# An antibody Fv against an AbrB/MazE/SpoVT family protein

The target is an AbrB/MazE/SpoVT family DNA-binding domain-containing protein from Salipaludibacillus agaradhaerens: MENAHHLTLINTHLTCTFSRHQTVRLPYELRKKLPFLQRESVSVIFGDNQHEIKIVRPGPESYHNEMSVNKNGTIRIPSEIKKFMSIKEGDVLSIFLFHNHEGLVLYRC

The starting antibody Fv is: VH: EVQLVESGGGLVQPGGSLRLSCAASGFTIYEHAMHWVRQAPGKGLEWVASINTGEGSTSYADSVKGRFTISADTSKNTAYLQMNSLRAEDTAVYYCARGSYRGFWRAIDYWGQGTLVTVSS VL: DIQMTQSPSSLSASVGDRVTITCRASQSIFNGFAWYQQKPGKAPKLLIYSASSLESGVPSRFSGSRSGTDFTLTISSLQPEDFATYYCQQNSPMFPGRLTFGQGTKVEIK

Backbone model:
Amino acid sequence: MENAHHLTLINTHLTCTFSRHQTVRLPYELRKKLPFLQRESVSVIFGDNQHEIKIVRPGPESYHNEMSVNKNGTIRIPSEIKKFMSIKEGDVLSIFLFHNHEGLVLYRC
Amino acid sequence: EVQLVESGGGLVQPGGSLRLSCAASGFTIYEHAMHWVRQAPGKGLEWVASINTGEGSTSYADSVKGRFTISADTSKNTAYLQMNSLRAEDTAVYYCARGSYRGFWRAIDYWGQGTLVTVSS
Amino acid sequence: DIQMTQSPSSLSASVGDRVTITCRASQSIFNGFAWYQQKPGKAPKLLIYSASSLESGVPSRFSGSRSGTDFTLTISSLQPEDFATYYCQQNSPMFPGRLTFGQGTKVEIK
């Protein structure tokens, strides 16, 4: 199964769109329920395949991948990830949730 | 301080089973990918299996698929490798390893001391 | 599938020598690449991550570089503690669920 990884996660049935400013905005419904998104920066890293971005709680080695979560839920996507995945303005990303609720996967078809 | 301590290795006959344990301290395994990597005597490193308990995912090398099962017990902060239908070519030192990120890329930043599994008649 | 081919398989060198080890990926992996050092009887240790970045605590005589799918580990002035086996490893999302090691390069005293 090519896309088995995200199929093992919780499908939120929510999406976000990649903006011209290289950002995504996470839906309020999701942000208010997930503590790691409310007060902290997050780590934005490669997922398990070339169609996925992970957004997780920062670890001790969060050098280049730590991004602020703005008050309106906006997170910048590092240029390295944008280039690797060839994400463009207007691309829609489906949102999946880790079972422990401590991370997200953004999936681009 | 991060530590990984493997146990459960030993001598077993072909067709037998063993269960390896990797007790972690200094971090929560629920927040990291955990790997098993083996090394046959005098040979190179071979990846065996990975688990990410927080995400709910596992993966296996083709050479062990269907015979080995990786699992974790987050309440004990311990990863496991159940090895069934063992063969002589499974003889190796088995390392537990922690996955982490350096920037956007993945790396193995900590390794255990290894536990020896010997499969022979 | 992705293959990581190290060269040479072994080499003999003297203290103070410049040592170069190469690893070729069979397909593009970008910077999803690391170097590990393993001394006899010990577990491996991370040296270089993201192809060229030095892990904390690793001496500056070690360096890594990438040109396309060719990766190089250089030890600028070999020290007695550097006699070990070196492994390259791909960890790129291009090959999901896989960790692929090269076969290793043993660095021995001449």
């Amino acid at each position: 199964m090519e896309n088995a990884h995200h199929l093992t996660l919780i499908n939120t049935h929510l999406t976000c769109t990649f903006s011209r400013h290289q950002t995504v905005r996470l839906p309020y419904e999701l942000r208010k329920k997930l503590p790691f998104l409310q007060r902290e920066s997050v780590s934005v890293i490669f997922g398990d395949n070339q169609h996925e971005i992970k957004i997780v709680r920062p670890g001790p080695e969060s050098y280049h991948n730590e991004m602020s979560v703005n008050k309106n839920g906006t997170i910048r996507i590092p240029s390295e990830i944008k280039k690797f995945m060839s994400i463009k303005e207007g691309d829609v990303l489906s949102i999946f949730l880790f079972h422990n609720h401590e991370g997200l996967v953004l999936y681009r078809c | 301080e991060v530590q990984l301590v493997e146990s459960g290795g030993g001598l077993v006959q072909p067709g037998g089973s063993l269960r390896l344990s990797c007790a972690a301290s200094g971090f929560t395994i629920y927040e990291h990918a955990m790997h098993w990597v083996r090394q046959a005597p005098g040979k190179g490193l071979e990846w065996v299996a990975s688990i990410n308990t927080g995400e709910g995912s596992t993966s296996y090398a083709d050479s062990v698929k269907g015979r080995f099962t990786i699992s974790a017990d987050t309440s004990k902060n311990t990863a496991y490798l159940q090895m069934n239908s063992l063969r002589a070519e499974d003889t190796a030192v088995y390392y537990c390893a922690r996955g982490s990120y350096r920037g956007f890329w993945r790396a193995i930043d900590y390794w255990g001391q290894g536990t020896l599994v010997t499969v022979s008649s | 599938d992705i293959q990581m081919t190290q060269s040479p398989s072994s080499l003999s060198a003297s203290v103070g020598d410049r040592v170069t080890i190469t690893c070729r990926a069979s397909q593009s992996i970008f910077n999803g690449f690391a170097w590990y050092q393993q001394k006899p009887g010990k577990a491996p240790k991370l040296l270089i991550y993201s192809a060229s970045s030095l892990e904390s605590g690793v001496p500056s005589r070690f360096s890594g570089s990438r040109s396309g799918t060719d990766f190089t580990l250089t030890i600028s002035s070999l020290q007695p503690e550097d006699f070990a086996t070196y492994y390259c490893q791909q960890n790129s999302p291009m090959f999901p669920g896989r960790l692929t090691f090269g076969q290793g390069t043993k660095v021995e005293i001449k």

The site spans strands (V44 to F46, K54, V56), a helical stretch (E80, I81, F84) and loops that include D48, R57, E61, N65, F98 and N100. Antibody residues are labelled heavy or light and numbered sequentially along each chain; all others belong to the target. Every structure and every effect on binding described here is computed by a structure prediction model, and none is measured.

## CDR-H3 and the surrounding loops

The starting Fv is the first working design. The model cannot place it reliably on the target, so its residues have no known contacts.

The first candidate combines light F30D in CDR-L1 with light S92Q in CDR-L3. Predicted affinity decreases. Trading a ring for an acid and lengthening a polar side chain leaves the binding mode unresolved.

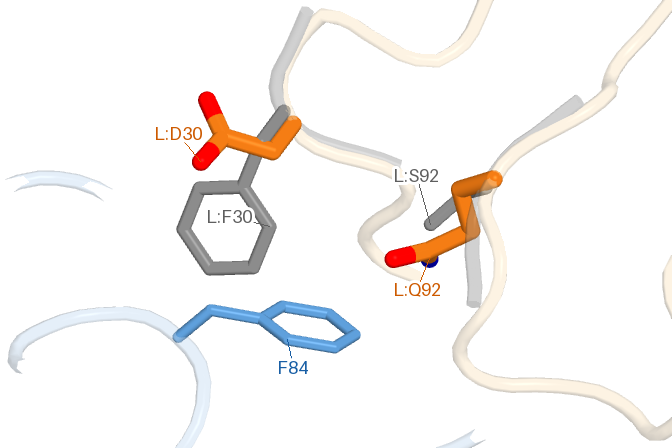
Light F30D and light S92Q with target F84; in close-ups, old side chains are gray, new ones orange and target residues blue. Here and below, any dashes link polar atoms that lie close in one sampled model; only those that persist from model to model count as bonds in the text.

Heavy Y101I in CDR-H3 comes with light M94S in CDR-L3, making both side chains smaller. The pair is computed to be unfavorable, and there are no dependable contacts to explain why.

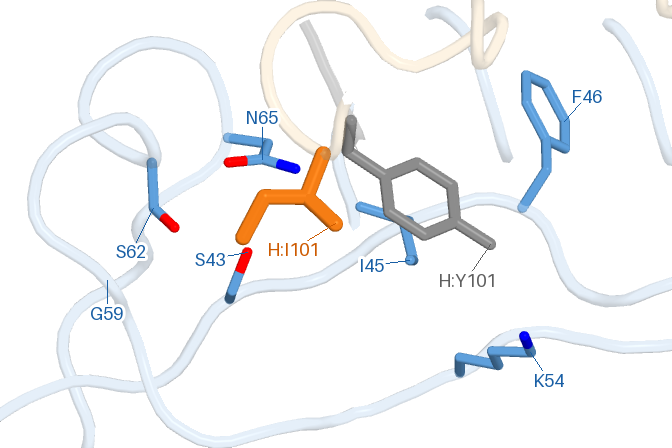
Heavy Y101I with target I45, F46, K54 and N65.

Heavy D109Q removes a charge at the base of CDR-H3, while light Y49L removes a framework ring. This is predicted to be damaging, with the placement still uncertain.

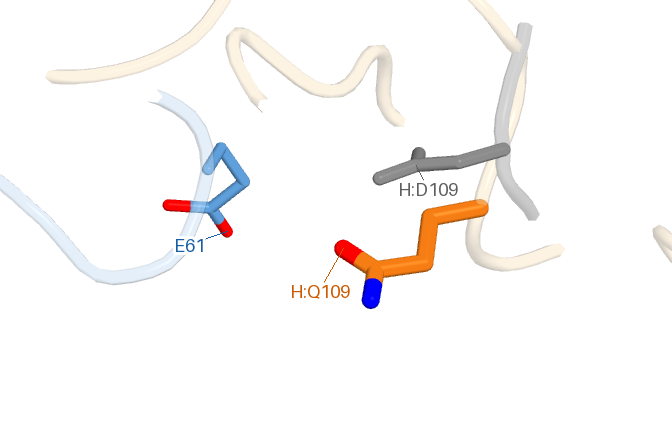
Heavy D109Q with target E61.

Heavy R102P and light G97R take an arginine from CDR-H3 and add one to CDR-L3. Predicted affinity decreases. Both could restrict the backbone, but no reliable complex supports that explanation.

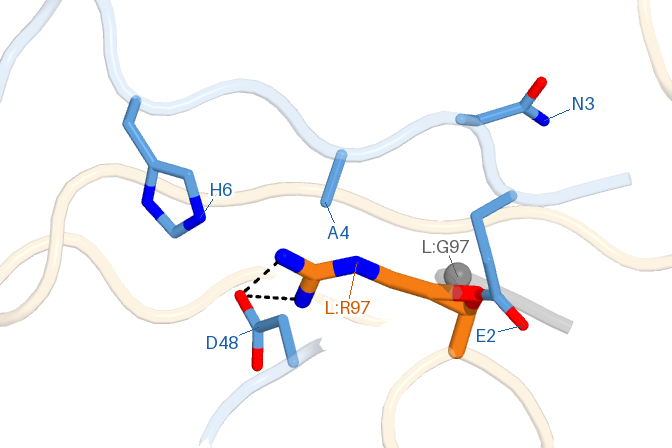
Light G97R with target E2, N3, H6 and D48.

The next candidate adds hydrophobic bulk to the same loops through heavy G103F and light P93V. It is computed to be unfavorable and again finds no definite orientation.

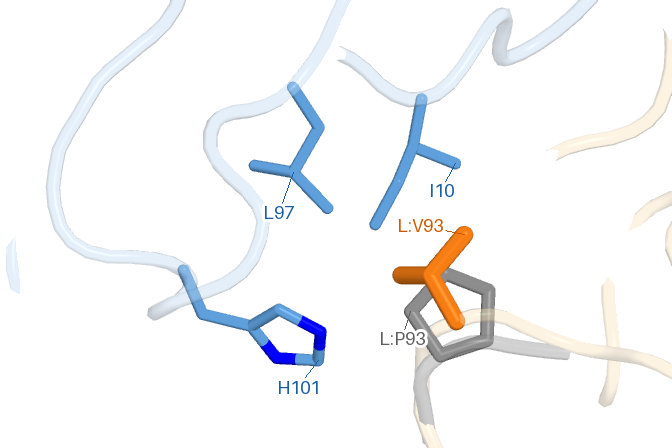
Light P93V with target I10, L97 and H101, the old binder overlaid on the new pose.

Heavy E55G strips an acid from CDR-H2, and light P96Y puts a ring into CDR-L3. The combination is predicted to be damaging, for reasons the uncertain structure cannot reveal.

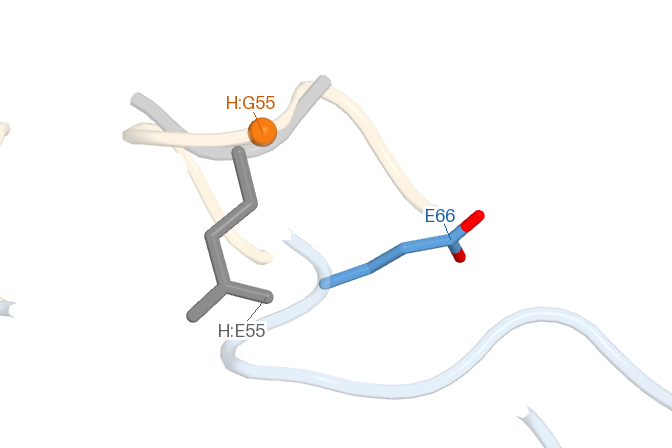
Heavy E55G with target E66, the old binder overlaid on the new pose.

Heavy Y101E and light S92D introduce two acids. Predicted affinity decreases, and neither can be assigned a partner.

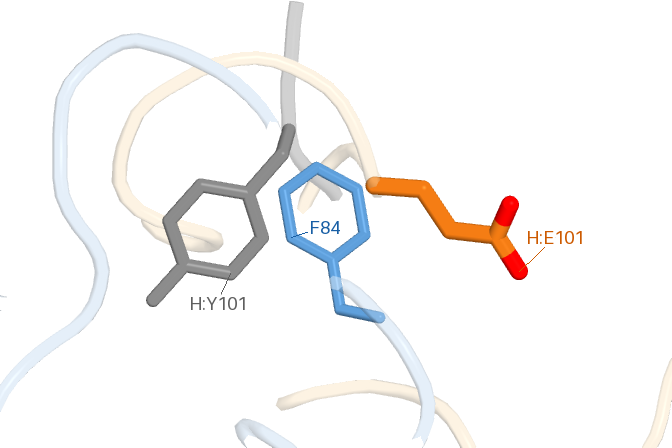
Heavy Y101E with target F84, the old binder overlaid on the new pose.

Heavy E55D and heavy R102K keep both charges on shorter side chains. The result is computed to be unfavorable, and the docking remains ambiguous.

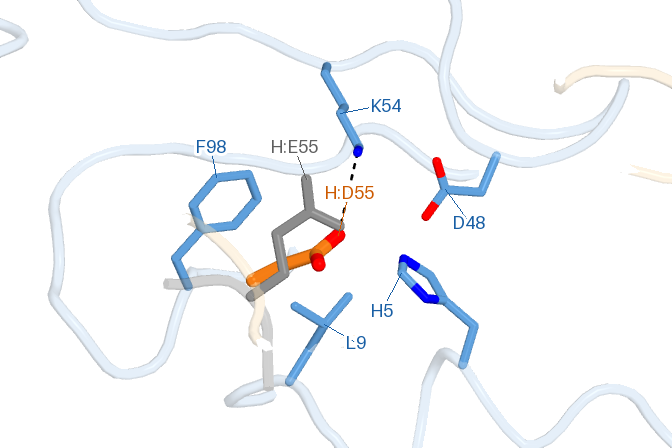
Heavy E55D with target L9, D48, K54 and F98.

Light F30S and light P96G shrink one residue each in CDR-L1 and CDR-L3. Predicted affinity increases greatly, and this candidate becomes the working design. A defined complex appears, with light S30 resting against F84 and light G96 grazing D48. Neither contact is extensive, so removing a bulky ring and freeing the backbone may simply let the other loops settle. The two effects cannot be separated.

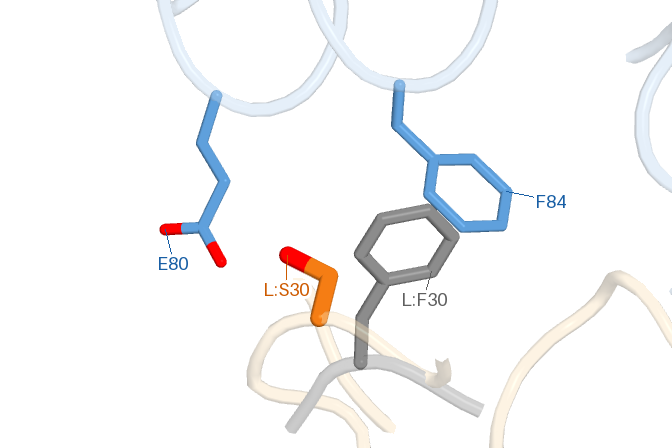
Light F30S with target E80 and F84.

## The heavy-chain rim

Heavy G54Y replaces a CDR-H2 glycine that only brushes L9 and F98, and light M94S replaces a methionine lying against F84. Predicted affinity decreases. The tyrosine packs on V56 and F98 and the serine hydrogen-bonds to Q50, but heavy E55 no longer packs on K54. Losing this contact and the nonpolar cover over F84 may outweigh the gains.

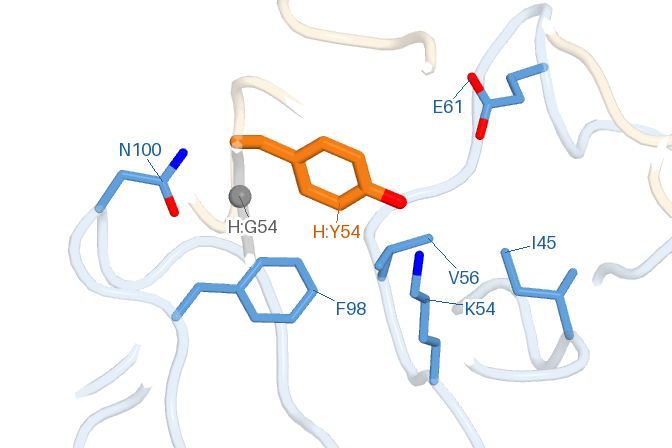
Heavy G54Y with target K54, V56, F98 and N100.

Heavy G54Y returns with heavy W105Y, which alters a CDR-H3 tryptophan that touches F46, E80 and F84 and hydrogen-bonds to E80. The pair is computed to be unfavorable. The Fv shifts, and heavy Y54 packs on V56, F98 and E102, with hydrogen bonds to R57, E102 and N100. However, heavy Y105 keeps only F46, and heavy N52 and heavy S57 lose their bonds to D48. New contacts around P60 and E61 apparently do not compensate.

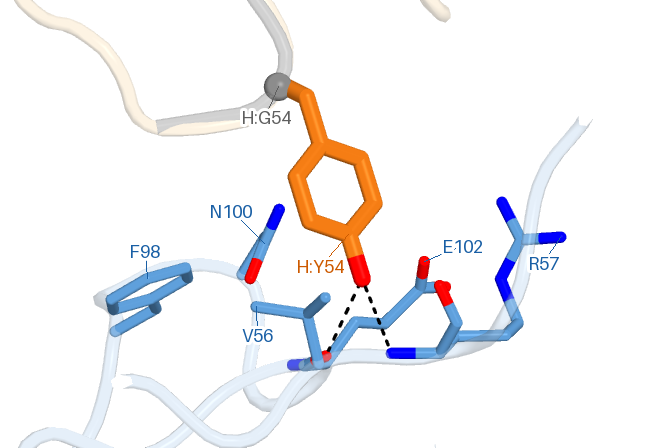
Heavy G54Y with target V56, R57, F98, N100 and E102, the old binder overlaid on the new pose.

Heavy N52R changes a CDR-H2 residue hydrogen-bonded to D48. Its companion, heavy Y101L, replaces a ring that packs on I45 and hydrogen-bonds to K54 and the F46 backbone. The candidate is predicted to be severely damaging, and the model can no longer place the Fv. Arginine may be too long for this space, or leucine a poor substitute for the ring.

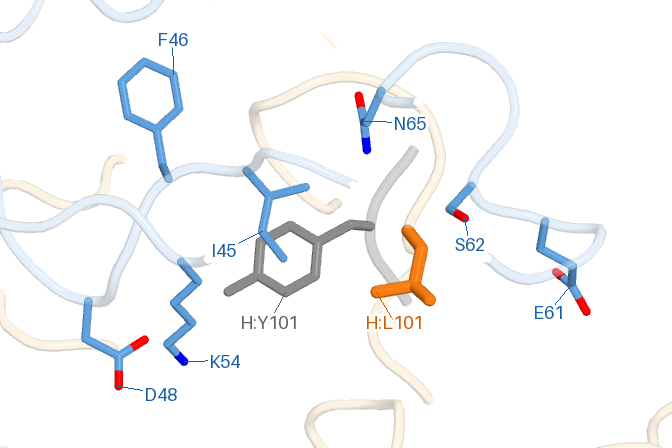
Heavy Y101L with target I45, F46, D48 and K54.

Heavy Y101A cuts back that same tyrosine, while heavy E31Y replaces a CDR-H1 acid paired with R57. Together they are predicted to be tolerated, with little change, and the working design stays as it is. Heavy Y31 lies on G59 and P60, the backbone of heavy A101 bonds to N65, and heavy R98 and heavy R102 reach E61. These gains seem to offset the losses, which include a backbone bond to F46 and the heavy R106 salt bridge to D48. Heavy Y101 therefore looks dispensable in this setting.

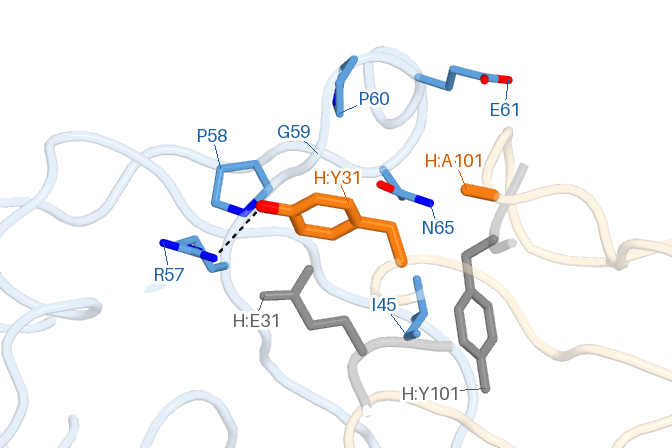
Heavy Y101A and heavy E31Y with target I45, R57, G59, P60 and N65.

Heavy E31R reverses the charge facing R57, and heavy G54F adds a ring where glycine skims L9 and F98. This pair is predicted to be advantageous and is carried forward. Heavy R31 forms a salt bridge with E61 and a hydrogen bond to the R57 backbone. Heavy F54 packs on V56, F98 and E102, its backbone bonding to N100. Heavy Y30 also reaches N100 and heavy H32 meets E61, though heavy N52 and heavy S57 release D48. Charge pairing and burial of a nonpolar patch probably both help, but neither substitution is tested alone.

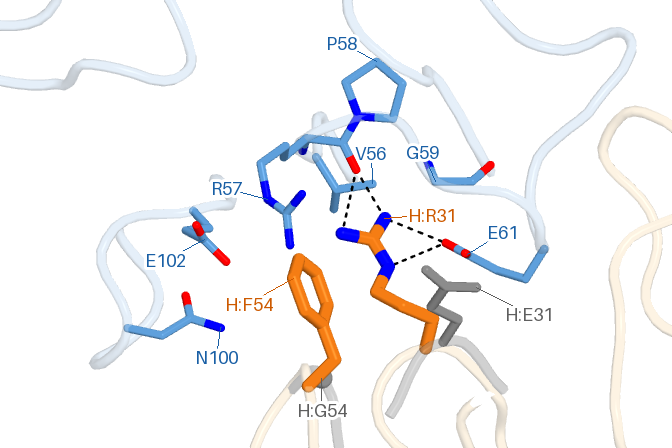
Heavy G54F and heavy E31R with target V56, R57, E61, N100 and E102, the old binder overlaid on the new pose.

## The aromatic center and its charged flanks

Heavy H32Y enlarges a CDR-H1 ring resting on E61, and heavy W105Y shrinks the one now spanning F46 and F84. Predicted affinity decreases sharply. Heavy Y32 still meets E61 and heavy Y101 gains S62, but heavy Y105 again falls short of F84. That recurring loss suggests the larger indole is needed to bridge the two phenylalanines.

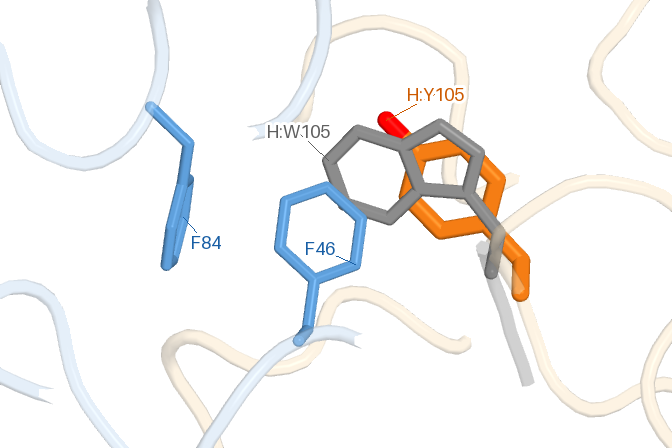
Heavy W105Y with target F46 and F84.

Heavy Y101F removes the hydroxyl from a ring on I45, while heavy F104S replaces one nestled among F46, N65, P78, E80 and I81. The outcome is computed to be highly unfavorable. Heavy F101 keeps I45 and adds E61. Heavy S104 touches F46 and bonds to N65 but loses the other three partners, and heavy G103 loses its backbone bond to N65. Emptying this largely hydrophobic pocket is the likely cost.

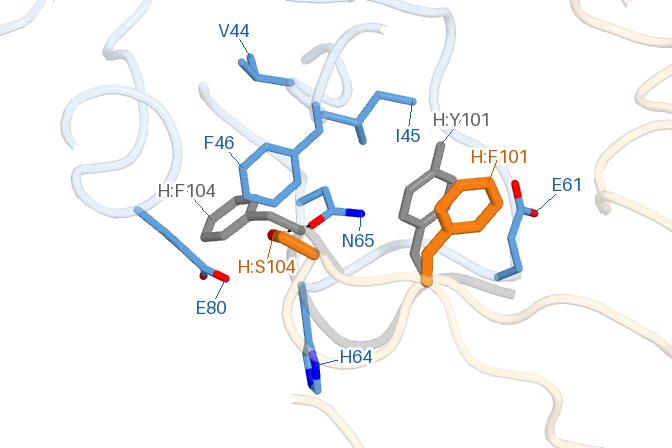
Heavy F104S and heavy Y101F with target I45, F46, E61, N65 and E80.

Heavy R31K alters the arginine holding E61 and the R57 backbone, and heavy R106Y replaces one salt-bridged to D48, close to the like-charged K54. These substitutions are predicted to be very damaging. The lysine only grazes P60 and E61, the tyrosine finds no steady partner, and light M94 picks up Q50. The loss of both salt bridges probably explains the decline, and lysine's positive charge does not reproduce arginine's contacts.

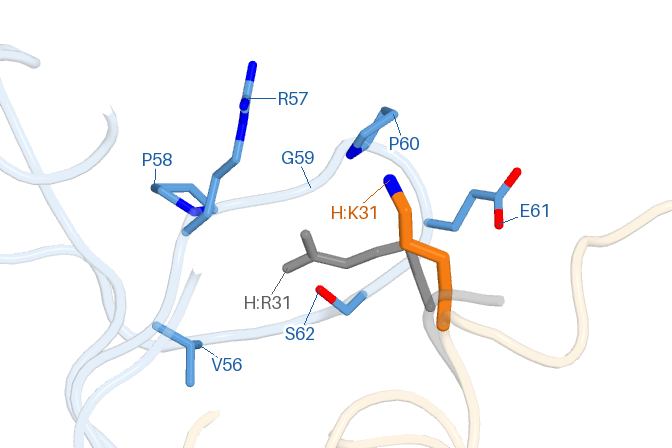
Heavy R31K with target R57, P60 and E61.

Heavy F104I changes the ring in the pocket between F46 and I81, and light G96E puts an acid where glycine grazes D48. Predicted affinity decreases. Isoleucine retains most pocket contacts, exchanging N65 for I45, while the glutamate only brushes M1, N3, D48 and N49. Nearby hydrogen bonds rearrange, and heavy E55 stops packing on K54. Isoleucine may fill the pocket less well, or the new acid may be unwelcome beside D48.

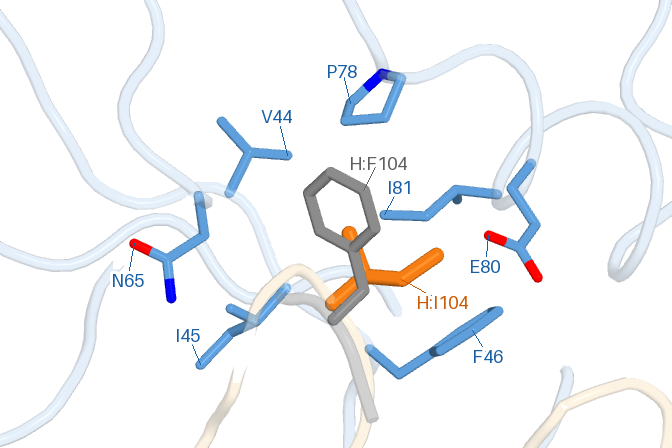
Heavy F104I with target I45, F46, N65, P78, E80 and I81.

## What the target wants

The best design carries light F30S, light P96G, heavy E31R and heavy G54F. Its predicted affinity is far above that of the start, although the modelled interface is only moderately confident.

Its sequence is: VH: EVQLVESGGGLVQPGGSLRLSCAASGFTIYRHAMHWVRQAPGKGLEWVASINTFEGSTSYADSVKGRFTISADTSKNTAYLQMNSLRAEDTAVYYCARGSYRGFWRAIDYWGQGTLVTVSS VL: DIQMTQSPSSLSASVGDRVTITCRASQSISNGFAWYQQKPGKAPKLLIYSASSLESGVPSRFSGSRSGTDFTLTISSLQPEDFATYYCQQNSPMFGGRLTFGQGTKVEIK

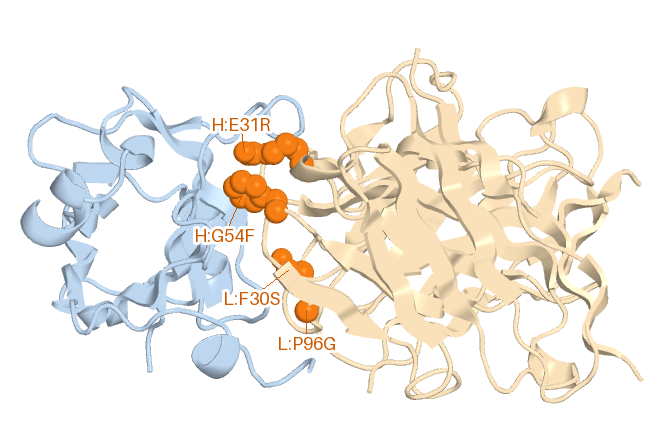
The final complex, with the target pale blue, the binder pale orange and side chains that differ from the start as orange spheres.

The predictions favor large aromatic side chains at the center: heavy F104 in the pocket formed by F46, P78 and I81, and heavy W105 across F46 and F84, which light P93 also touches. A further ring at heavy 54 covers V56 and F98. On the flanks, they favor arginines at heavy 31 and heavy 106 to meet E61 and D48, with heavy E55 paired to K54. Small residues are preferred at light 30 and light 96, while heavy 101 appears less demanding.

The predictions argue against shrinking heavy F104 or heavy W105, giving up the two arginine salt bridges, lengthening heavy N52 to arginine, or placing an acid at light 96 beside D48. Because every candidate changes two residues, each of these preferences is an inference from paired substitutions.